The target was a SpoIIAA-like protein from Microbulbifer. Its binding site was a helical surface where the hydrophobic Phe30, Phe62, Ile65, Leu69 and Leu103 lay among small glycines and charged residues such as Glu26, Arg63 and Arg73.

Target sequence: MKYKITWEKKLVCVDYFGEVTNKDIETAHFELNGDDRFYACDYLILNASECDLSAVSVPGLFRVIGTDLGATRTNQTLKVAMVTTSSINIERIKEYIERNRALNTPWEFKMLPSVEEAKKWFGV

The starting design, a 93-residue minibinder, faced this site with helices 1 and 4.

Starting sequence: GRSFRASAMRQILAIIRSFPAISDENVEIIKEKLEKFFDEFEEADPETAEELSEDFIEEVEEIISEDSEDDEELVELIIGSLELLIEFLRAFR

Predicted structure:
Amino acid sequence: MKYKITWEKKLVCVDYFGEVTNKDIETAHFELNGDDRFYACDYLILNASECDLSAVSVPGLFRVIGTDLGATRTNQTLKVAMVTTSSINIERIKEYIERNRALNTPWEFKMLPSVEEAKKWFGV
Amino acid sequence: GRSFRASAMRQILAIIRSFPAISDENVEIIKEKLEKFFDEFEEADPETAEELSEDFIEEVEEIISEDSEDDEELVELIIGSLELLIEFLRAFR
């Protein structure tokens, strides 16, 4: 209800909806990281354009960040586009990106205003 | 068959291996403990599964703390990540 995962050959998109909690994000990442298709992907879209992240605690997502760090062992080349235009969502996403970068993960993170801009960045 | 267990074991070991100071010897010890954990976990009732999970996590924490005396923050991250994965394993049994 809170998210939907759509798989293509090299791209996976997670669409979030409504009031999103830390648990929703944990569940989505567990599903992503456990799917065999994940390690063949070059591109990930985390689409927050239709959701509200104001209830999300980014310090509370440290466990998600740790599981993603493990996932970098199986997929080192991922480009991650995080899509939103909402000022609250932008604030949460900036903090999330900063925490991931502190771990020196090989993934590239970019915040973009739309899925179209994300695909343009990916070159697809 | 396929392999919820094998996928979970790969994810857990990948988290452990993301820790740059961990020795190959300690990775192999953790792998053996993980196999034993899953053998017992798959047959366990919920209370026993919780106890097995706590014991496994404590054992891993002890081992990785040996290799990381100066990086307690990374140990906490690894342990927290394992706890989350195991929470999902318990929920999806």

All structures and binding effects described here were predicted by computer, not observed in experiments. Each trial modified the best binder so far, called the parent sequence, and was compared with it.

## Trial 1: Ser7Gln

Ser7Gln, in binder helix 1, was predicted to be neutral. Serine had hydrogen-bonded to the backbone of target Gly34, whereas glutamine simply rested against that residue, suggesting that the bond was dispensable. The parent sequence was kept.

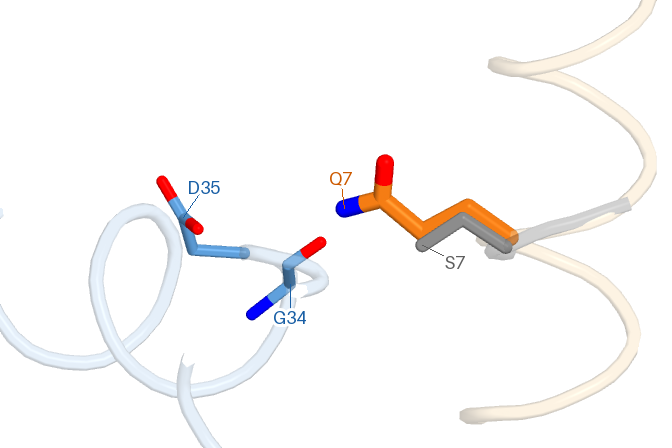
Ser7Gln near target Gly34 and Asp35, with the old side chain gray, the new one orange and target residues blue. Only one of the repeated predictions is pictured each time, with dashes for its possible hydrogen bonds; a bond that most other predictions lack is treated as absent in the text.

## Trial 2: Ser81Asp

Ser81Asp, in helix 4, was predicted to be strongly deleterious. Serine had nestled against target Gly66 and hydrogen-bonded to the backbone of Arg63 and Thr67. With aspartate, the binder could not be placed reliably. A carboxylate probably suited this tight spot poorly, being costly to bury and unable to donate a hydrogen bond.

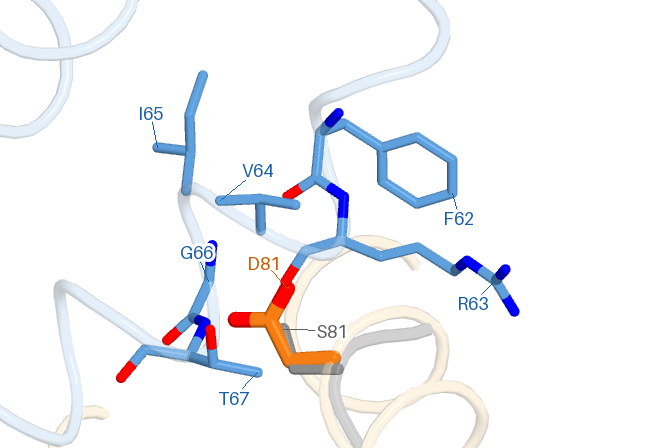
Ser81Asp laid onto the earlier design's pose, beside target residues Phe62 through Thr67.

## Trial 3: Ala14Asn and Arg17Tyr

Together, Ala14Asn and Arg17Tyr in helix 1 outperformed the parent sequence in silico. Asparagine kept alanine's contacts with target Gly70 and Arg73, while tyrosine lay against Arg73, which the binder's arginine had only grazed. Replacing a like charge with an aromatic ring may have helped, although neither substitution was tested alone. Both were carried forward.

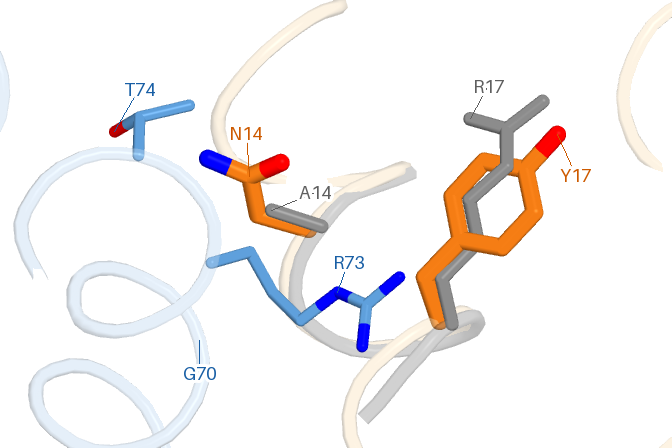
Ala14Asn and Arg17Tyr with target Gly70, Arg73 and Thr74.

## Trial 4: Leu77Phe and Leu84His

The helix 4 pair Leu77Phe and Leu84His came out behind in the prediction. Phenylalanine added target Ile65 and Leu69 to leucine's contacts with Phe62, Gly66 and Leu103. Histidine hydrogen-bonded to target Arg63 but left Glu26, and binder Ser81 lost its bond to the Arg63 backbone. Either ring might have been responsible, and neither was retained.

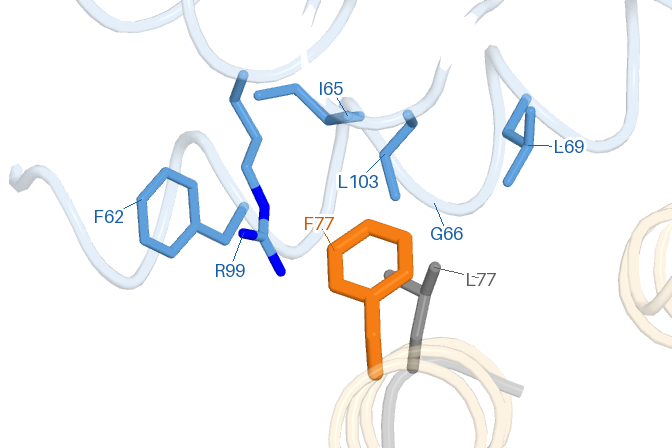
Leu77Phe among target Phe62, Ile65, Gly66, Leu69, Arg99 and Leu103.

## Trial 5: Gln11Ser

Gln11Ser scored far below the parent sequence. Glutamine had reached from helix 1 to target Asn33 and Gly34, and with serine no dependable binding arrangement emerged. Serine is polar too, so the loss probably reflected glutamine's length or its amide group.

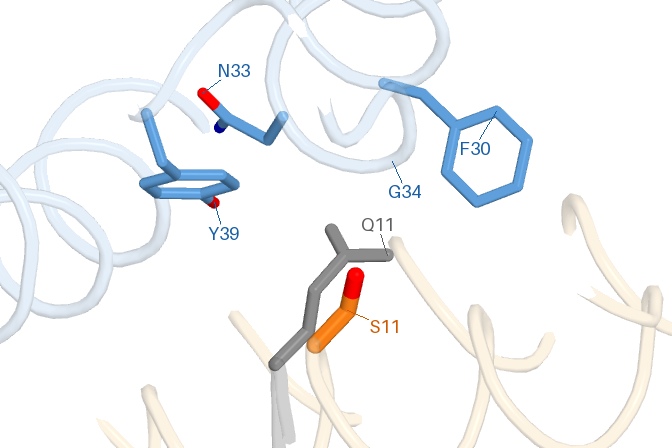
Gln11Ser near target Phe30, Asn33, Gly34 and Tyr39.

## Trial 6: Leu84Phe

Leu84Phe was predicted to destabilize the complex. The ring kept leucine's contacts with target Glu26 and Arg63 and added Phe30 and Thr67. However, binder Glu87 lost its salt bridge to Arg63, binder Phe88 left Glu26, and the salt bridge to target Asp36 passed from binder Arg10 to Arg2. The rigid ring may have gained its contacts by displacing its neighbors.

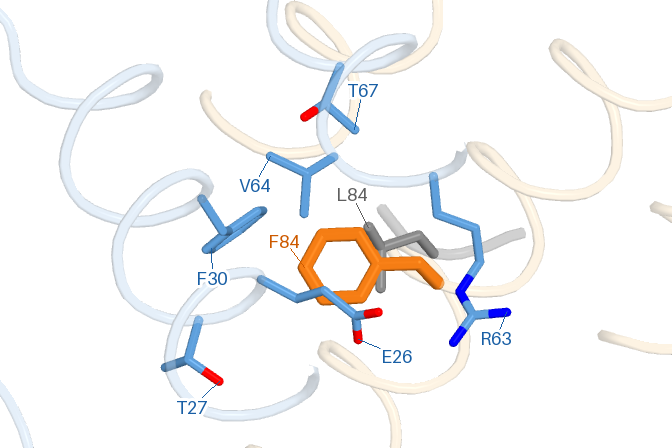
Leu84Phe with target Glu26, Thr27, Phe30, Arg63, Val64 and Thr67.

## Trial 7: Tyr17Leu and Glu76Asn

Tyr17Leu, combined with Glu76Asn in helix 4, scored level with the parent sequence. Leucine still leaned on target Arg73 and added a backbone hydrogen bond to it, while residue 76 only brushed target Phe62 in either form. Unless the effects cancelled, position 17 did not require an aromatic ring. Neither substitution was adopted.

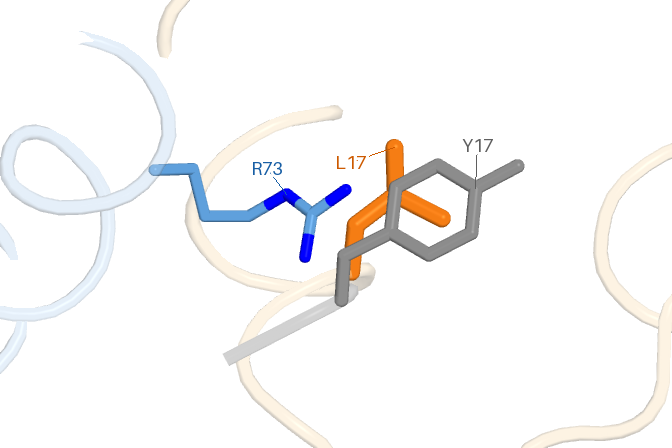
Tyr17Leu beside target Arg73.

## Trial 8: Gln11Leu and Ser81Glu

Gln11Leu with Ser81Glu underperformed severely in silico. Glutamine had touched target Asn33 and Gly34, and serine had sat against Gly66 while bonding to the Arg63 backbone; the variant's placement was too uncertain to assign contacts. The result echoed that of aspartate at position 81, but losing the glutamine could also have accounted for it.

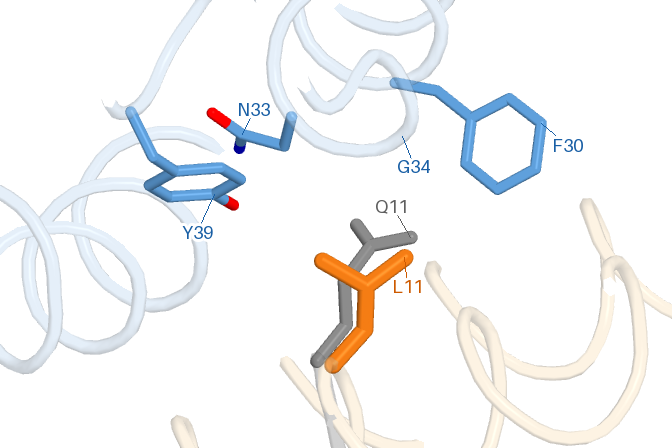
Gln11Leu laid onto the earlier design's pose, near target Phe30, Asn33, Gly34 and Tyr39.

## Trial 9: Leu84Met

Leu84Met was predicted to be beneficial. Methionine preserved the contacts with target Glu26 and Arg63 and extended to Thr67. Its flexible, unbranched chain plausibly fitted where rings had been awkward. The gain came even though binder Arg10 lost its salt bridge to Asp36, binder Leu77 left Phe62, and binder Glu87 approached the like-charged Glu26. Met84 joined the parent sequence.

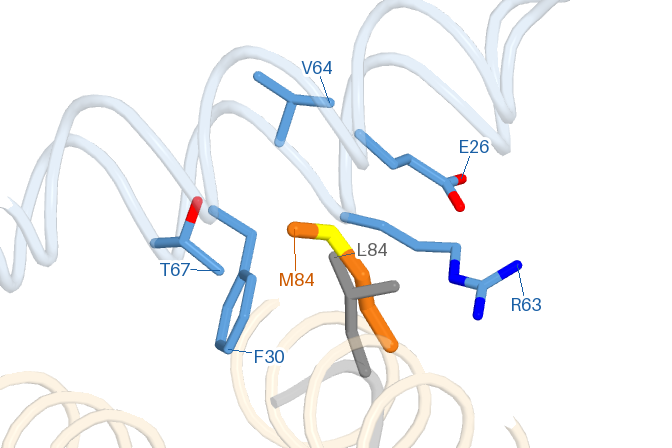
Leu84Met with target Glu26, Phe30, Arg63, Val64 and Thr67.

## Trial 10: Phe88Tyr

Phe88Tyr, in helix 4, scored below the parent sequence. Tyrosine retained the contacts with target Glu26, Thr27 and Phe30 and hydrogen-bonded to the first two. Some contacts formed elsewhere, but binder Gln11 lost its contact and backbone bond with Phe30, and binder Glu73 its salt bridge to target Arg99. Accommodating the hydroxyl may have shifted the binder unfavorably.

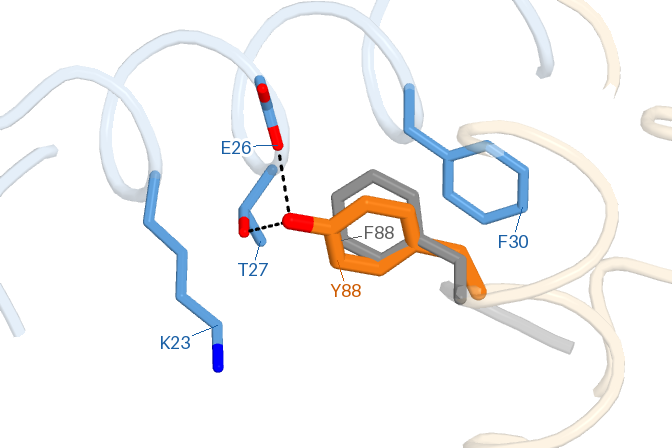
Phe88Tyr with target Lys23, Glu26, Thr27 and Phe30.

## Trial 11: Ser7Met

Ser7Met came out behind in the prediction. Serine by now only skimmed target Phe30 and Gly34, whereas methionine settled against both, and binder Arg10 and Leu77 regained their contacts with Asp36 and Phe62. These added contacts did not explain the decline.

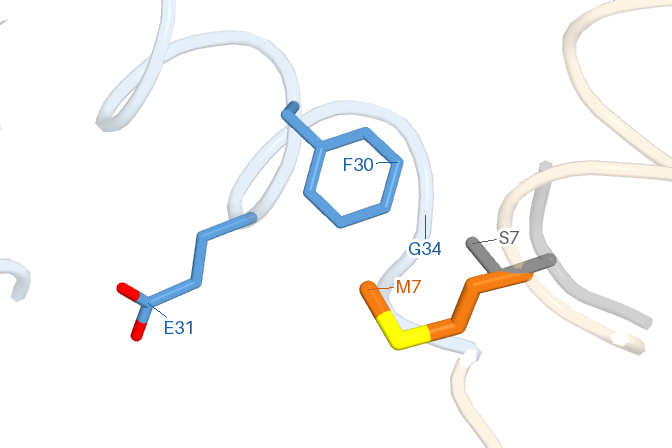
Ser7Met near target Phe30, Glu31 and Gly34.

## Trial 12: Leu77Trp

Leu77Trp was predicted to destabilize the complex markedly. Leucine had touched target Gly66 and Leu103; tryptophan kept Leu103, left Gly66 and spread across Phe62, Ile65 and Arg99. Binder Glu73 lost its salt bridge to Arg99, although Arg10 and Asn14 gained polar contacts. The indole was probably too bulky to sit closely in this patch.

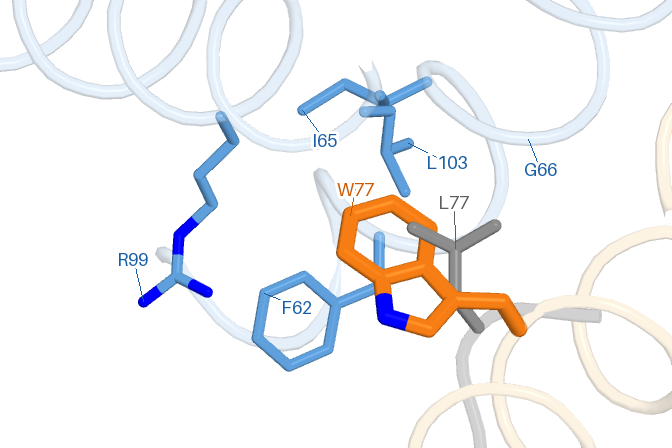
Leu77Trp among target Phe62, Ile65, Gly66, Arg99 and Leu103.

## Trial 13: Leu77Lys

Leu77Lys scored far below the parent sequence. With lysine replacing the leucine next to target Gly66 and Leu103, the prediction gave no trustworthy docking. A charged amine would likely have given up water here with little compensation from its hydrophobic surroundings.

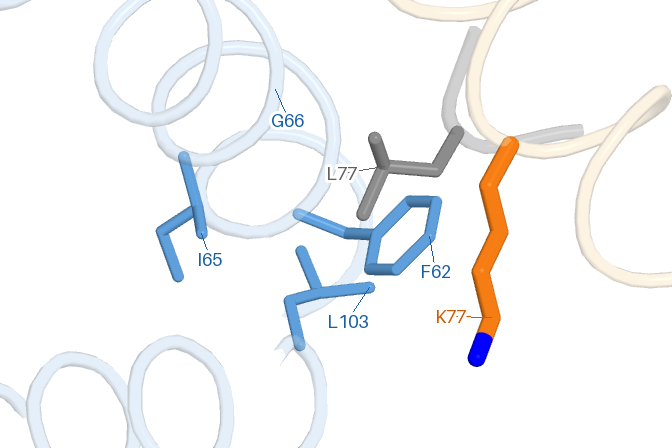
Leu77Lys with target Phe62, Ile65, Gly66 and Leu103.

## Trial 14: Ile15Glu and Ser18Asp

Ile15Glu and Ser18Asp, both in helix 1, were together predicted to be strongly deleterious. Position 15 lost its contact with target Thr67, and position 18 stayed against Leu69 but no longer bonded to its backbone. Both acids instead hydrogen-bonded to the backbone of target Gly70. Confining neighboring negative charges may have cost more than these bonds returned, though their separate effects were unknown.

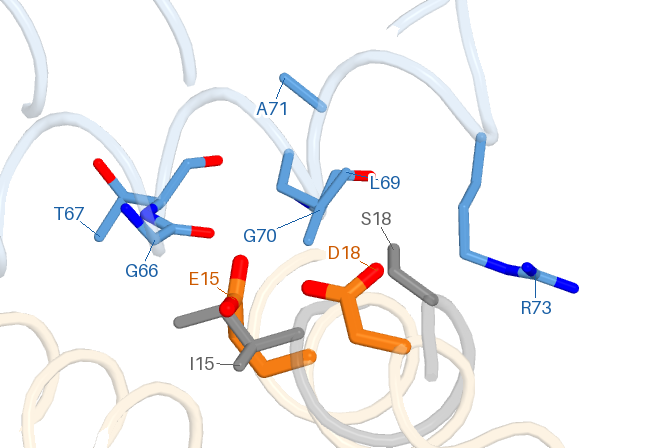
Ile15Glu and Ser18Asp with target Gly66, Thr67, Leu69, Gly70, Ala71 and Arg73.

## Trial 15: Phe4Trp and Leu77Ser

Phe4Trp in helix 1, paired with Leu77Ser, fell far behind in the prediction. Phenylalanine had touched target Phe30, and leucine Gly66 and Leu103, but the variant had no credible bound position. Serine presumably left the hydrophobic patch underfilled, although the larger ring at position 4 could also have contributed.

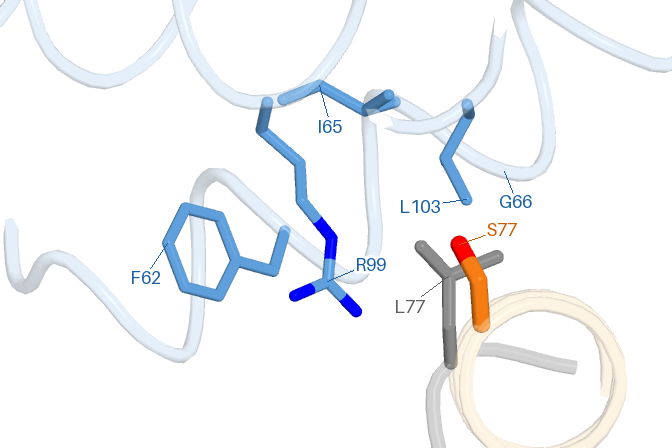
Leu77Ser with target Phe62, Ile65, Gly66, Arg99 and Leu103.

## Trial 16: Ala8Glu

Ala8Glu, in helix 1, underperformed by a wide margin in silico. Alanine had lightly touched target Phe30, while glutamate found no lasting partner. Binder Phe4 and Gln11 also lost their hold on Phe30, despite gains elsewhere. A larger, charged side chain apparently disrupted the packing around that ring.

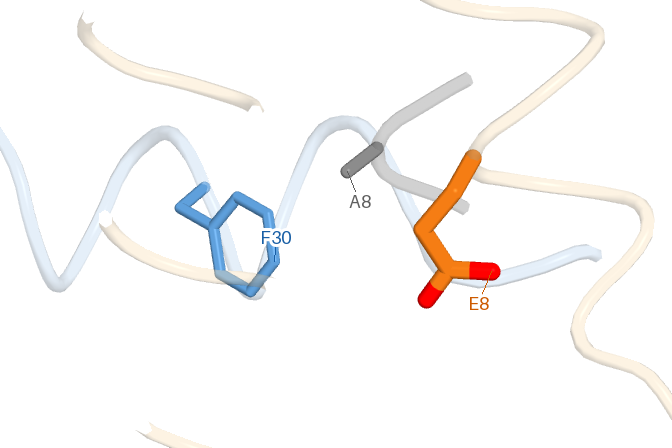
Ala8Glu beside target Phe30.

## Trial 17: Leu77Ile

Leu77Ile was predicted to stabilize the complex substantially. Isoleucine kept target Leu103 and exchanged Gly66 for Phe62 and Ile65. Binder Glu76, Ser81 and Phe92 gained contacts with Phe62, Arg63 and Phe30, respectively, while binder Phe4 left Phe30 and Ser81 lost its backbone bond to Arg63. Since leucine and isoleucine are isomers, branching nearer the backbone probably gave a better fit without extra bulk. Ile77 was carried forward.

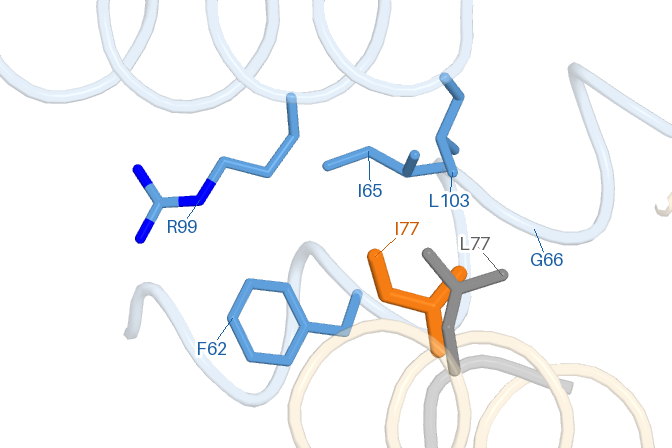
Leu77Ile among target Phe62, Ile65, Gly66, Arg99 and Leu103.

## Trial 18: Phe88Leu

Phe88Leu scored below the parent sequence. Leucine held on to target Phe30 but no longer reached Glu26 or Thr27. Binder Glu73 and Glu76 also left Phe62, although Ser81 recovered its bonds to the target backbone. The smaller side chain seemed to cover too little of the surface.

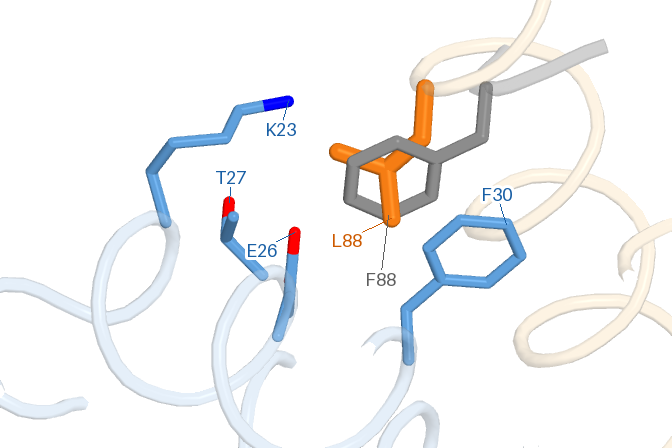
Phe88Leu with target Lys23, Glu26, Thr27 and Phe30.

## Trial 19: Phe88Ile

Phe88Ile was predicted to be deleterious. Isoleucine touched target Glu26 and Phe30 but missed Thr27. Despite new contacts from helix 1, binder Phe19 left Leu69, and binder Glu73 and Glu76 left Phe62. Taken with the tyrosine and leucine results, this suggested a preference for a broad ring without a hydroxyl.

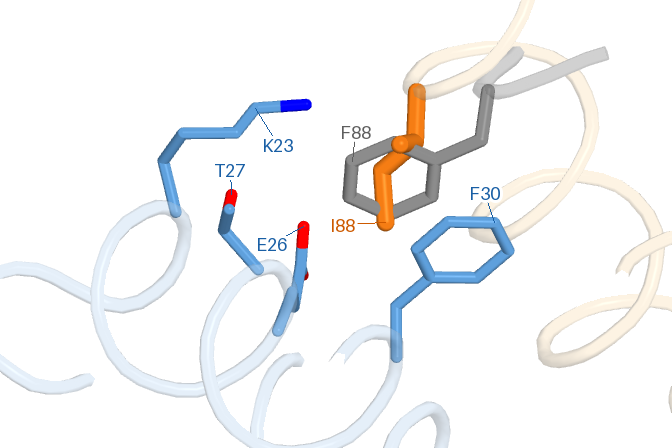
Phe88Ile with target Lys23, Glu26, Thr27 and Phe30.

## The final design and what the target favored

The best design came from trial 17 and carried Ala14Asn, Arg17Tyr, Leu77Ile and Leu84Met. It came out far ahead of the starting design in the prediction, with a confidently modelled interface.

Final sequence: GRSFRASAMRQILNIIYSFPAISDENVEIIKEKLEKFFDEFEEADPETAEELSEDFIEEVEEIISEDSEDDEELVEIIIGSLEMLIEFLRAFR

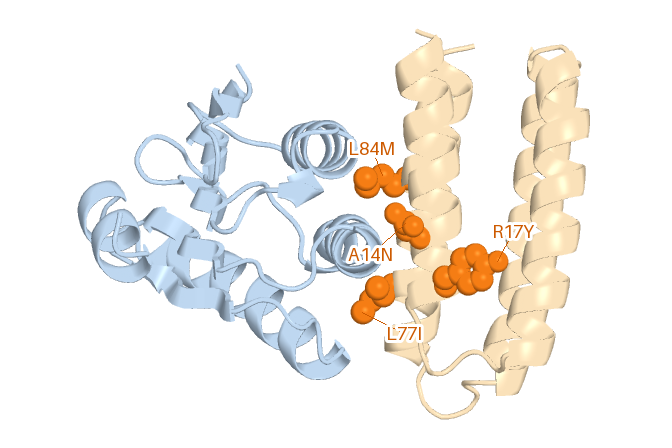
The final complex, with the target pale blue, the binder pale orange and side chains that differ from the start as orange spheres.

On binder helix 4, the predictions favored a compact hydrophobic side chain at position 77, with isoleucine best against target Phe62, Ile65 and Leu103. They also favored small, uncharged Ser81 against Gly66, flexible Met84 across Glu26, Arg63 and Thr67, and Phe88 over Glu26, Thr27 and Phe30. Binder Leu85 and Phe92 further covered Phe30, and binder Glu73 and Glu87 formed salt bridges with Arg99 and Arg63, though these positions were never varied.

On helix 1, the predictions favored keeping small Ala8 and the long amide of Gln11 beside target Phe30. With less certainty, because they were changed only in pairs, they favored Ile15 against Thr67, Ser18 against Leu69, and Asn14 with an uncharged residue 17 against Arg73.

The predictions argued against charge at binder positions 8, 77 and 81, paired acids at 15 and 18, bulky rings at 77 and 84, methionine at 7, and shortening 11 or 88. Extra contacts and hydrogen bonds often accompanied poorer outcomes, so the modelled preference appeared to be for side chains that fitted closely without displacing their neighbors.